Designing a minibinder against PyrR

An isoleucine sits in a loop of our target, the bifunctional protein PyrR from Phycisphaerae, amid a site that mixes greasy side chains, exposed backbone and charged groups. A helical minibinder of 94 residues lies across it. Nothing here is measured: the complexes are predicted, and every verdict on binding is computed from them.

The target sequence: MQKVLAADDITQLIDGLARQMLAAGEVVGADPGRVVLVGIRRRGEIIAQRLAGILQQSLGFAVPVGALDITMYRDDIMGQRNIIIPIGTEMSFRIDDRIVLLVDDVLHTGRSVRAALDALVDFGRPKRIYLAVLVDRRGREYPISADFVGRAMAVGDDSRVRILLAPTDREDAAYVEEPIKGGSA

The starting binder: SEEEEEEAEEEEFAWLEQLIRILLKKPEKIKKVFKEMGEGEEELDELFKLIKKYMKGGKEPTKEQLKEIKKQYKKVQKKYFQFYERREKEEEEQ

Structure prediction before any mutation:
Amino acid sequence: MQKVLAADDITQLIDGLARQMLAAGEVVGADPGRVVLVGIRRRGEIIAQRLAGILQQSLGFAVPVGALDITMYRDDIMGQRNIIIPIGTEMSFRIDDRIVLLVDDVLHTGRSVRAALDALVDFGRPKRIYLAVLVDRRGREYPISADFVGRAMAVGDDSRVRILLAPTDREDAAYVEEPIKGGSA
Amino acid sequence: SEEEEEEAEEEEFAWLEQLIRILLKKPEKIKKVFKEMGEGEEELDELFKLIKKYMKGGKEPTKEQLKEIKKQYKKVQKKYFQFYERREKEEEEQ
């Protein structure tokens, strides 16, 4: 297990995501309440909350934050993705006609983002969804790209990128974890 | 201000009504999840009882009824999050 991002790196990358968002015309020119953040739980929610604080300083108004829990599809058997269990979702605002900044920690295959997009359609029809990720590790299985990226990195197909974020975790960090080797060799 | 608080409350009630409709689309799948969790079934049953009671005959819930449904929904959410938080911790420690 190798640390590839320290706490200061995480802070800088989140600051960078906020700058990219503020460079988007629909975000920087928005009226209060027009832009909302929606984090994919758990760590995407933490990133979204931190982004909201940064964006508020630049925009002069609060940006609402919601959360999606795509793990509520616990036993996703073929064909079951179209039923979203809303119990894990925390949103107290409508997304209709709003700019949604969807936030996740790692973009890999795109499967998590696909599930999050499916969940959002049950809650309304946003004007636009932008995707922001802290780490793009490549390895897409879906034609999904992020609009805002903290750090792009290539890691081995069998390796795992793990993001740690306080307070859920005991530290802010990113690690690359190699798979446990089989015993046969 | 008071006007901003009233607008936020109305938006939350509209969202809560949408949430109730999503829950009622296929309640058996939600019940299956809680059965597999092994906890939270009583809280979920109470939530569905409140929804059924207050929407009997196709009626829309009043604001006070929505507040009661919201309270029970939060109890169900708490069970759901506590279960997955414990499970995630156990998997990390193994």
């Amino acid at each position: 297990m190798q640390k590839v991002l320290a706490a200061d790196d995480i802070t800088q990358l989140i600051d960078g995501l906020a700058r990219q968002m503020l460079a988007a015309g629909e975000v920087v020119g928005a009226d209060p309440g027009r832009v909302v953040l929606v984090g994919i739980r758990r760590r995407g929610e933490i990133i979204a909350q931190r982004l909201a604080g940064i964006l508020q300083q630049s925009l002069g108004f609060a940006v609402p934050v919601g959360a999606l829990d795509i793990t509520m599809y616990r036993d996703d058997i073929m064909g079951q993705r179209n039923i979203i269990i809303p119990i894990g979702t925390e949103m107290s605002f409508r997304i209709d006609d709003r700019i949604v900044l969807l936030v996740d920690d790692v973009l890999h295959t795109g499967r998590s983002v696909r599930a999050a997009l499916d969940a959002l359609v049950d809650f309304g029809r946003p004007k636009r969804i932008y995707l922001a990720v802290l780490v793009d590790r490549r390895g897409r299985e879906y034609p999904i790209s992020a609009d805002f990226v903290g750090r792009a990195m290539a890691v081995g197909d069998d390796s795992r990128v793990r993001i740690l974020l306080a307070p859920t975790d005991r530290e802010d960090a990113a690690y690359v974890e190699e798979p446990i080797k089989g015993g046969s060799a | 201000s008071e006007e901003e608080e009233e607008e936020a409350e109305e938006e939350e009630f509209a969202w809560l009504e949408q949430l109730i409709r999503i829950l009622l689309k296929k309640p058996e799948k939600i019940k299956k999840v809680f059965k597999e969790m092994g906890e939270g079934e009583e809280e979920l049953d109470e939530l569905f009882k409140l929804i059924k009671k207050y929407m009997k005959g196709g009626k829309e819930p009043t604001k006070e009824q929505l507040k009661e449904i919201k309270k029970q929904y939060k109890k169900v959410q708490k069970k759901y999050f506590q279960f997955y938080e414990r499970r995630e911790k156990e998997e990390e420690e193994q």

Each mutant is made from the best design so far, the parent sequence, and compared with it. All substitutions are in the binder.

1. What happens when we reverse charges with Lys29→Glu and Glu36→Lys? Lys29 rests on target Ile83, and Glu36 has no steady partner. The mutant is expected to be a much stronger binder and becomes the parent sequence. Glu29 hardly reaches Ile83, but Lys36 lies against target Met78 and hydrogen-bonds to its backbone, while binder Tyr80 gains a hydrogen bond to target Asp69. Lysine may suit the acidic neighborhood of target Asp75 and Asp76, though we cannot divide the credit between the substitutions.

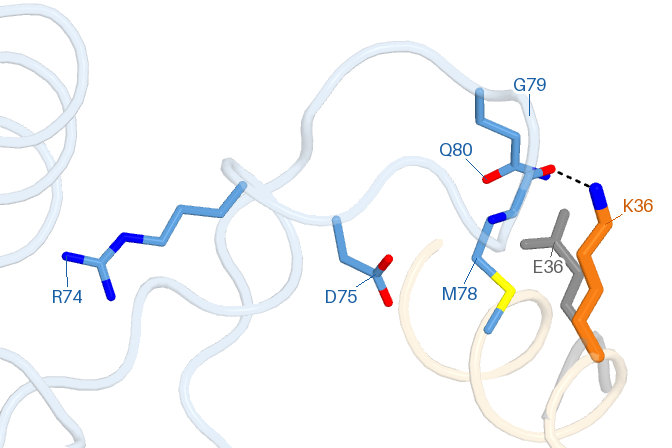
Glu36→Lys near target Arg74, Asp75 and Met78, with the old side chain gray, the new one orange and target residues blue. Each close-up shows one of several predicted models, with close polar atoms joined by dashes; only those that persist from model to model count as bonds in the text.

2. Can a shorter polar residue serve, as in Gln77→Ser? The glutamine lies on target Ile87 and hydrogen-bonds to its backbone and to target Glu90. The calculation strongly disfavors the mutant. Serine only grazes Ile87 and Gly88, and binder Ile30 and Val33 lose contacts with the same loop. Serine is probably too short to make glutamine's bonds.

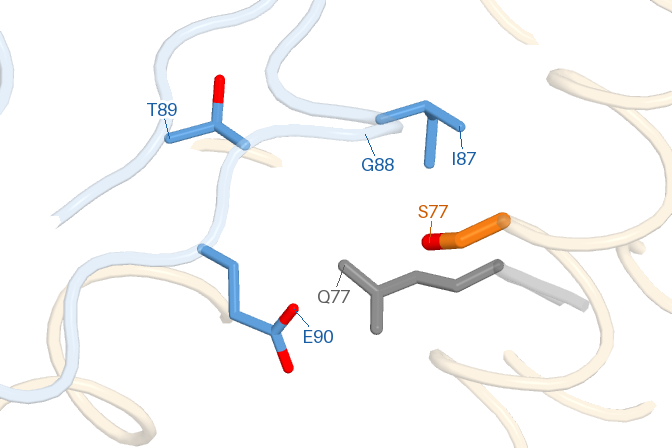
Gln77→Ser beside target Ile87, Gly88, Thr89 and Glu90.

3. What about trading a ring for a flexible chain, Phe83→Met? The phenylalanine sits against target Ile77. This substitution is predicted to weaken binding. Methionine just brushes target Met72, and binder Tyr84 loses a hydrogen bond to target Asp75. The broad, rigid ring may support this edge of the interface better.

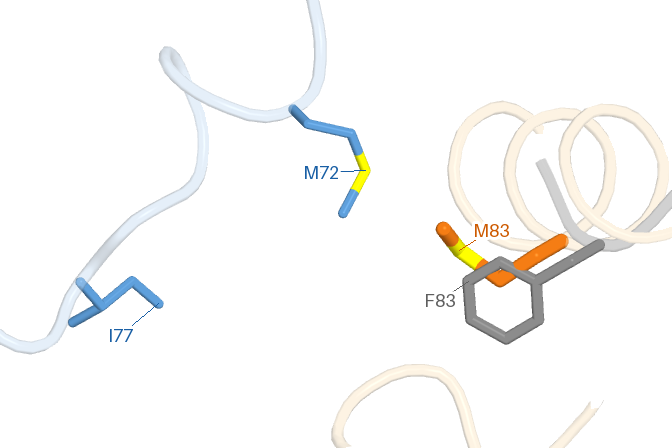
Phe83→Met with target Met72 and Ile77.

4. Does one carbon matter in Ile22→Val? The isoleucine nestles against target Pro86, Asp122 and Phe123. The mutant is favored by the calculation and becomes the parent sequence. Valine touches the same residues, so the contacts do not explain the gain. Perhaps the smaller side chain simply fits more comfortably.

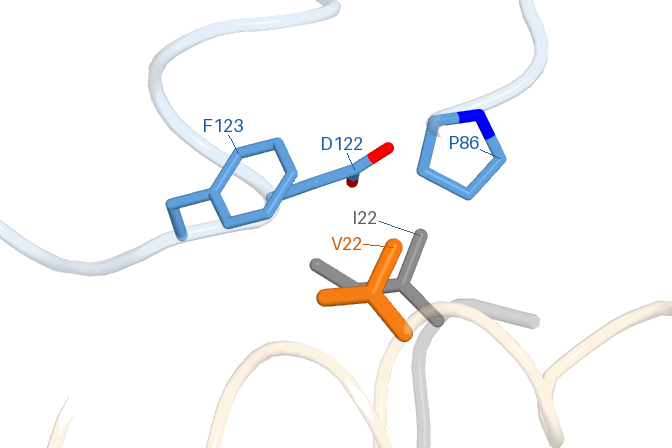
Ile22→Val against target Pro86, Asp122 and Phe123.

5. What follows from removing a charge with Glu12→Gln? The glutamate makes only glancing contact with target Ser92. Predicted binding is essentially unchanged, and we keep the parent sequence. Glutamine touches Ser92 just as lightly, which suggests that little depends on this charge.

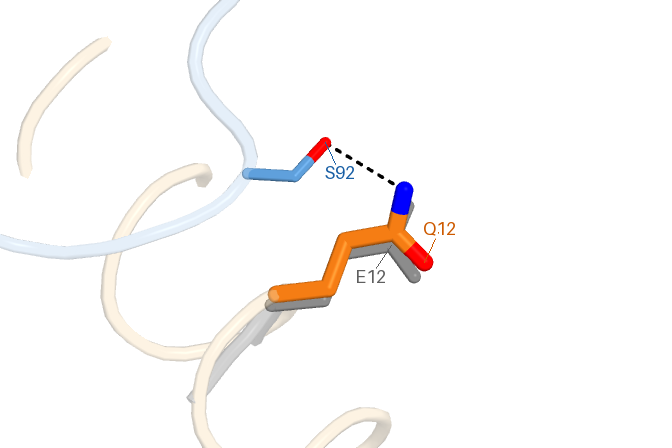
Glu12→Gln near target Ser92.

6. How does the binder respond to Leu23→Met with Val33→Pro? Leu23 meets target Pro86, while Val33 meets target Met72, Met78 and Ile85. We expect a far weaker binder. The calculation finds no reliable placement on the target, so there are no new contacts to read. Proline, which lacks a backbone NH, may disrupt the second helix, but the methionine could contribute too.

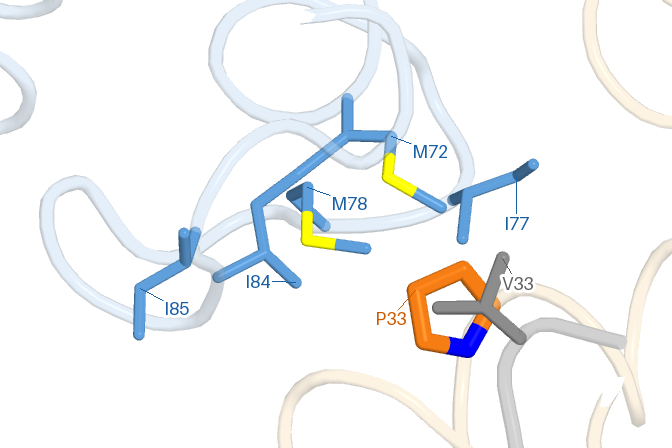
Val33→Pro with target Met72, Met78 and Ile85.

7. What does a hydroxyl contribute, judging by Tyr80→Phe? The tyrosine hydrogen-bonds to target Asp69 and lies against that residue, Ile85, Ile87 and Gly88. The calculation disfavors the change. Phenylalanine keeps the loop contacts and adds target Tyr73, but loses Asp69, and binder Val33 leaves target Met72 and Met78. The likely lesson is that Asp69 wants a hydrogen-bond donor here.

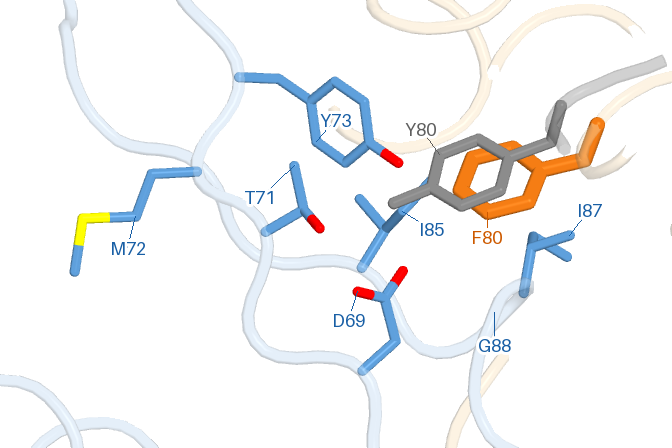
Tyr80→Phe among target Asp69, Tyr73, Ile85, Ile87 and Gly88.

8. What if we combine Tyr80→Glu with Glu88→Gln? Tyr80 bonds to target Asp69, as we just saw, and Glu88 forms a salt bridge with target Arg42. The pair is predicted to weaken binding sharply, and no trustworthy bound arrangement emerges. Glu80 would presumably repel Asp69, while Gln88 cannot form a salt bridge. Either could be responsible.

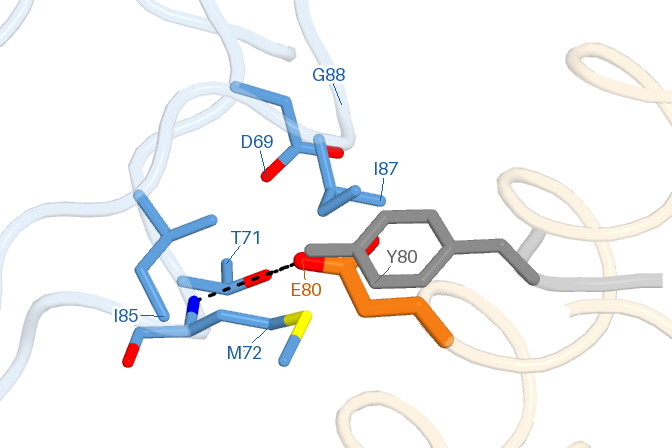
Tyr80→Glu with target Asp69, Ile85, Ile87 and Gly88.

9. How do Leu23→His and Lys25→Arg fare together? The leucine touches target Pro86, and the lysine pairs with target Asp122. This mutant is heavily disfavored by the calculation, and its position on the target is uncertain. Arginine preserves the charge, so a polar histidine in a greasy spot is the more natural suspect, although neither change is tested alone.

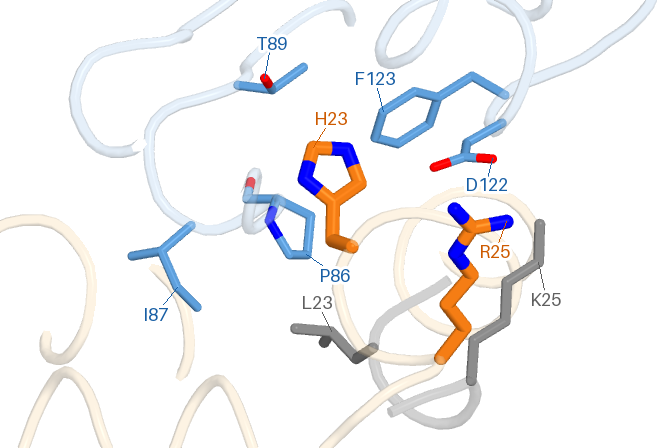
Leu23→His and Lys25→Arg, laid onto the earlier design's pose, near target Pro86, Asp122 and Phe123.

10. What does added bulk do in Val22→Phe with Val33→Leu? Val22 contacts target Pro86, Asp122 and Phe123, and Val33 contacts target Met72, Met78 and Ile85. A much weaker binder is expected. Phe22 reaches target Ile84 and Ile85 but gives up Phe123, and Leu33 loses Ile85. Binder Trp15 and Gln18 also lose their packing on target Phe93 and Phe123, respectively. One or both larger residues may be prying the surfaces apart.

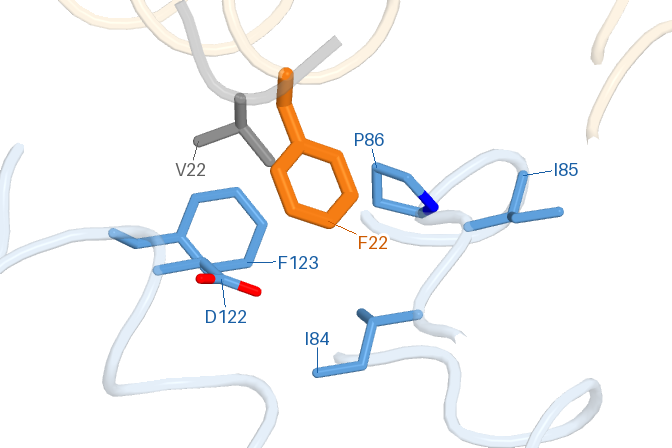
Val22→Phe beside target Ile84, Ile85, Pro86, Asp122 and Phe123.

11. Can a greasy residue of similar size stand in, with Gln77→Leu? The glutamine packs against target Ile87 and hydrogen-bonds to Glu90 and to the backbone of Ile87 and Thr89. The substitution is predicted to weaken binding greatly. Leucine touches Ile87, Gly88 and Glu90 but makes none of those bonds, and binder Leu23, Ile30 and Val33 lose loop contacts. Taken with serine, this suggests that the position needs both reach and a polar tip.

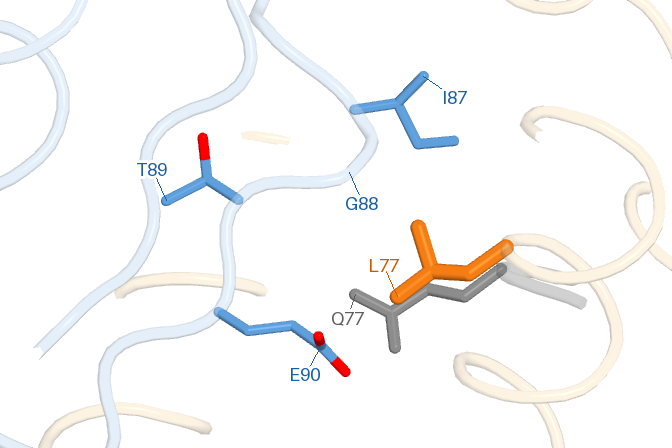
Gln77→Leu against target Ile87, Gly88, Thr89 and Glu90.

12. Suppose we replace rings with charges, through Tyr80→Lys and Tyr84→Glu? Tyr80 bonds to target Asp69 and covers Ile85, Ile87 and Gly88, while Tyr84 rests on target Thr71, Met72 and Asp75. The calculation favors this mutant, which becomes the parent sequence. Lys80 forms a salt bridge with Asp69 and lies along target Tyr73, Ile85 and Ile87. Glu84 pairs with target Arg41 and hydrogen-bonds to Thr71 and Tyr73, despite sitting near the like-charged Asp69. Binder Lys32 also gains a salt bridge to Asp75. Matched charges plausibly outweigh the lost ring contacts, but the credit belongs to the pair.

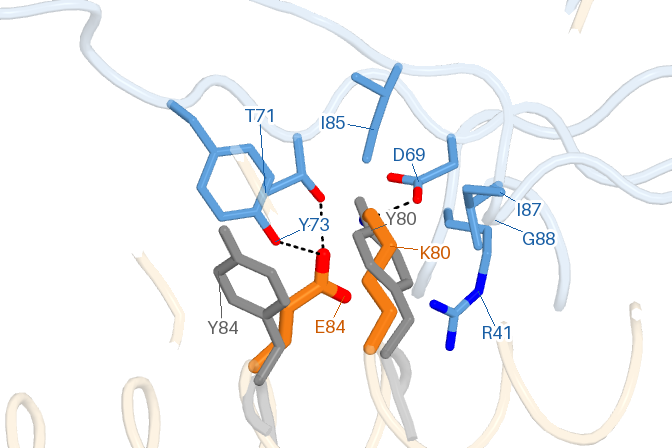
Tyr80→Lys and Tyr84→Glu among target Arg41, Asp69, Thr71, Tyr73 and Ile87.

13. Does order matter if we swap neighbors with Lys80→Phe and Phe81→Lys? Lys80 pairs with target Asp69, and Phe81 lies on target Arg41 and Gly88. The swap is expected to give a far weaker binder. Phe80 touches target Ile87 and Gly88 but offers Asp69 nothing. Lys81 finds target Glu90, yet sits close to the positive Arg41. The lost pairing and the new repulsion may both count.

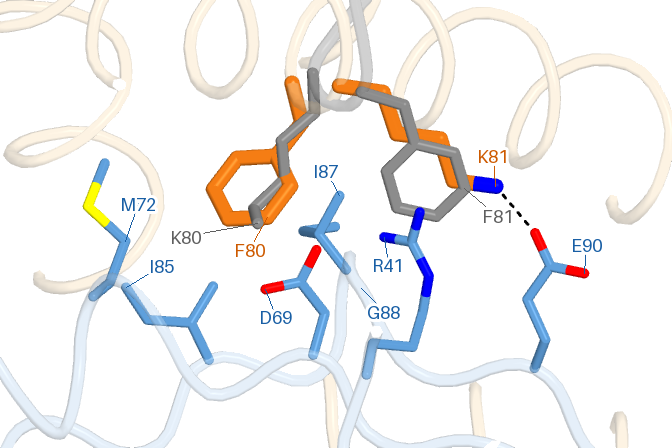
Lys80→Phe and Phe81→Lys with target Arg41, Asp69, Ile87, Gly88 and Glu90.

14. What comes of trimming the first helix with Glu4→Ser and Ala14→Gly? Glu4 has no lasting target contact, and Ala14 touches target Arg94. The calculation shows no real preference, so the parent sequence stays. Ser4 remains out of contact, and the backbone of Gly14 hydrogen-bonds to Arg94. Elsewhere, binder Glu12 gains a hydrogen bond to target Ser92 and binder Glu84 loses its salt bridge to target Arg41. These changes may roughly cancel.

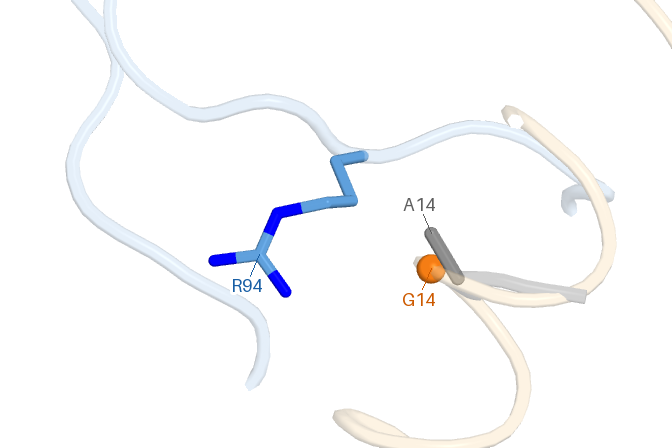
Ala14→Gly next to target Arg94.

15. And Ala14→Ile together with Phe81→Pro? Ala14 meets target Arg94, and Phe81 covers target Arg41 and Gly88. Binding is predicted to weaken markedly. The binder shifts on the target: Ile14 still touches Arg94, but Pro81 makes only a backbone hydrogen bond to target Tyr73, and binder Lys80 leaves target Ile85. Proline removes the ring and may bend the fourth helix, though isoleucine is not cleared of blame.

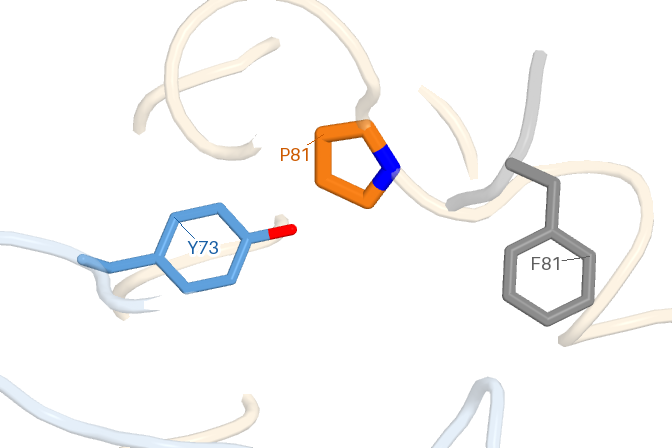
Phe81→Pro near target Tyr73, with the old binder laid onto the new pose.

16. What is the effect of Val22→Asp with Phe83→Tyr? Val22 sits against target Pro86, Asp122 and Phe123, while Phe83 now only skims target Tyr73. The calculation comes down hard against this mutant and yields no dependable complex. An aspartate pressed between nonpolar rings and another aspartate is the likelier cause, but the tyrosine's share is unknown.

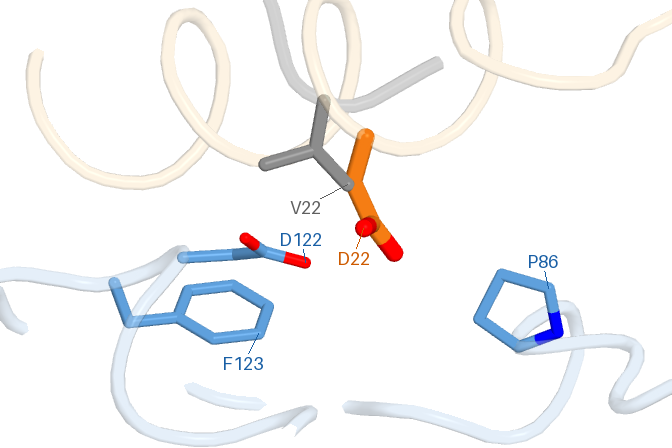
Val22→Asp with target Pro86, Asp122 and Phe123.

17. Would the target notice Ile69→Val? This binder isoleucine makes no consistent contact with it. The mutant is expected to bind about as well as the parent sequence, which we retain. Valine also stays clear of the target, and the binder apparently tolerates the smaller residue.

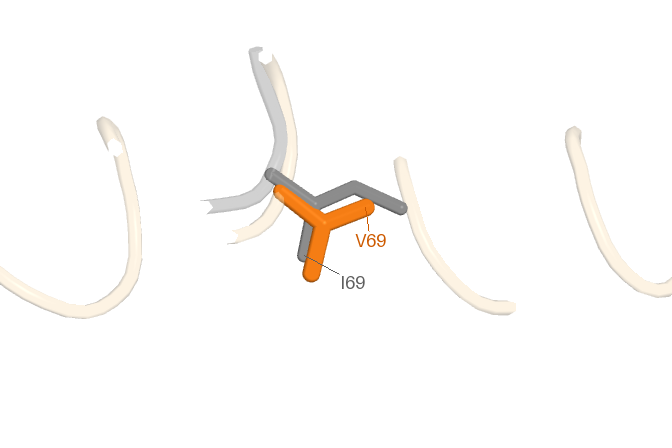
Ile69→Val, with no target residue close enough to be drawn.

The best design overall is mutant 12, which carries Ile22→Val, Lys29→Glu, Glu36→Lys, Tyr80→Lys and Tyr84→Glu. Its interface is predicted with confidence, and it is expected to be a much stronger binder than the starting design.

Its sequence: SEEEEEEAEEEEFAWLEQLIRVLLKKPEEIKKVFKKMGEGEEELDELFKLIKKYMKGGKEPTKEQLKEIKKQYKKVQKKKFQFEERREKEEEEQ

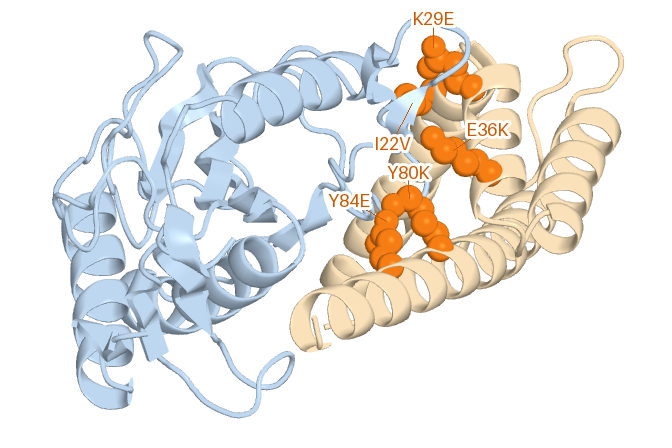
The whole final complex, with the target pale blue, the binder pale orange and the side chains that differ from the start as orange spheres.

So what does this target want? The predictions favor a binder that grips the target loop from Ile85 to Thr89 by both its side chains and its backbone. Binder Ile30, Val33, Phe34 and Val76 supply nonpolar cover, while binder Tyr73 and Gln77 supply the hydrogen bonds, and glutamine is strongly preferred over serine or leucine. Against target Pro86 and Phe123, position 22 does best with a small, branched hydrophobic residue. Binder Trp15 covers target Met91 to Phe93, though it is never varied.

Around that core, the predictions favor a donor facing target Asp69 at position 80, best as lysine accompanied by Glu84 near target Arg41. They also favor keeping phenylalanine at binder positions 81 and 83, and the combination of Glu29 with Lys36, the latter ending up paired with target Asp76. Binder Lys25, Lys32 and Glu88 meet opposite charges on the target, while positions 4, 12 and 69 tolerate the modest changes tried. The things to avoid appear to be lost hydrogen bonds at 77 and 80 and, judging from paired substitutions, proline in the contact helices, extra bulk at 22 and 33, polar residues at 22 and 23, and like charges facing target Asp69 or Arg41 from positions 80 and 81.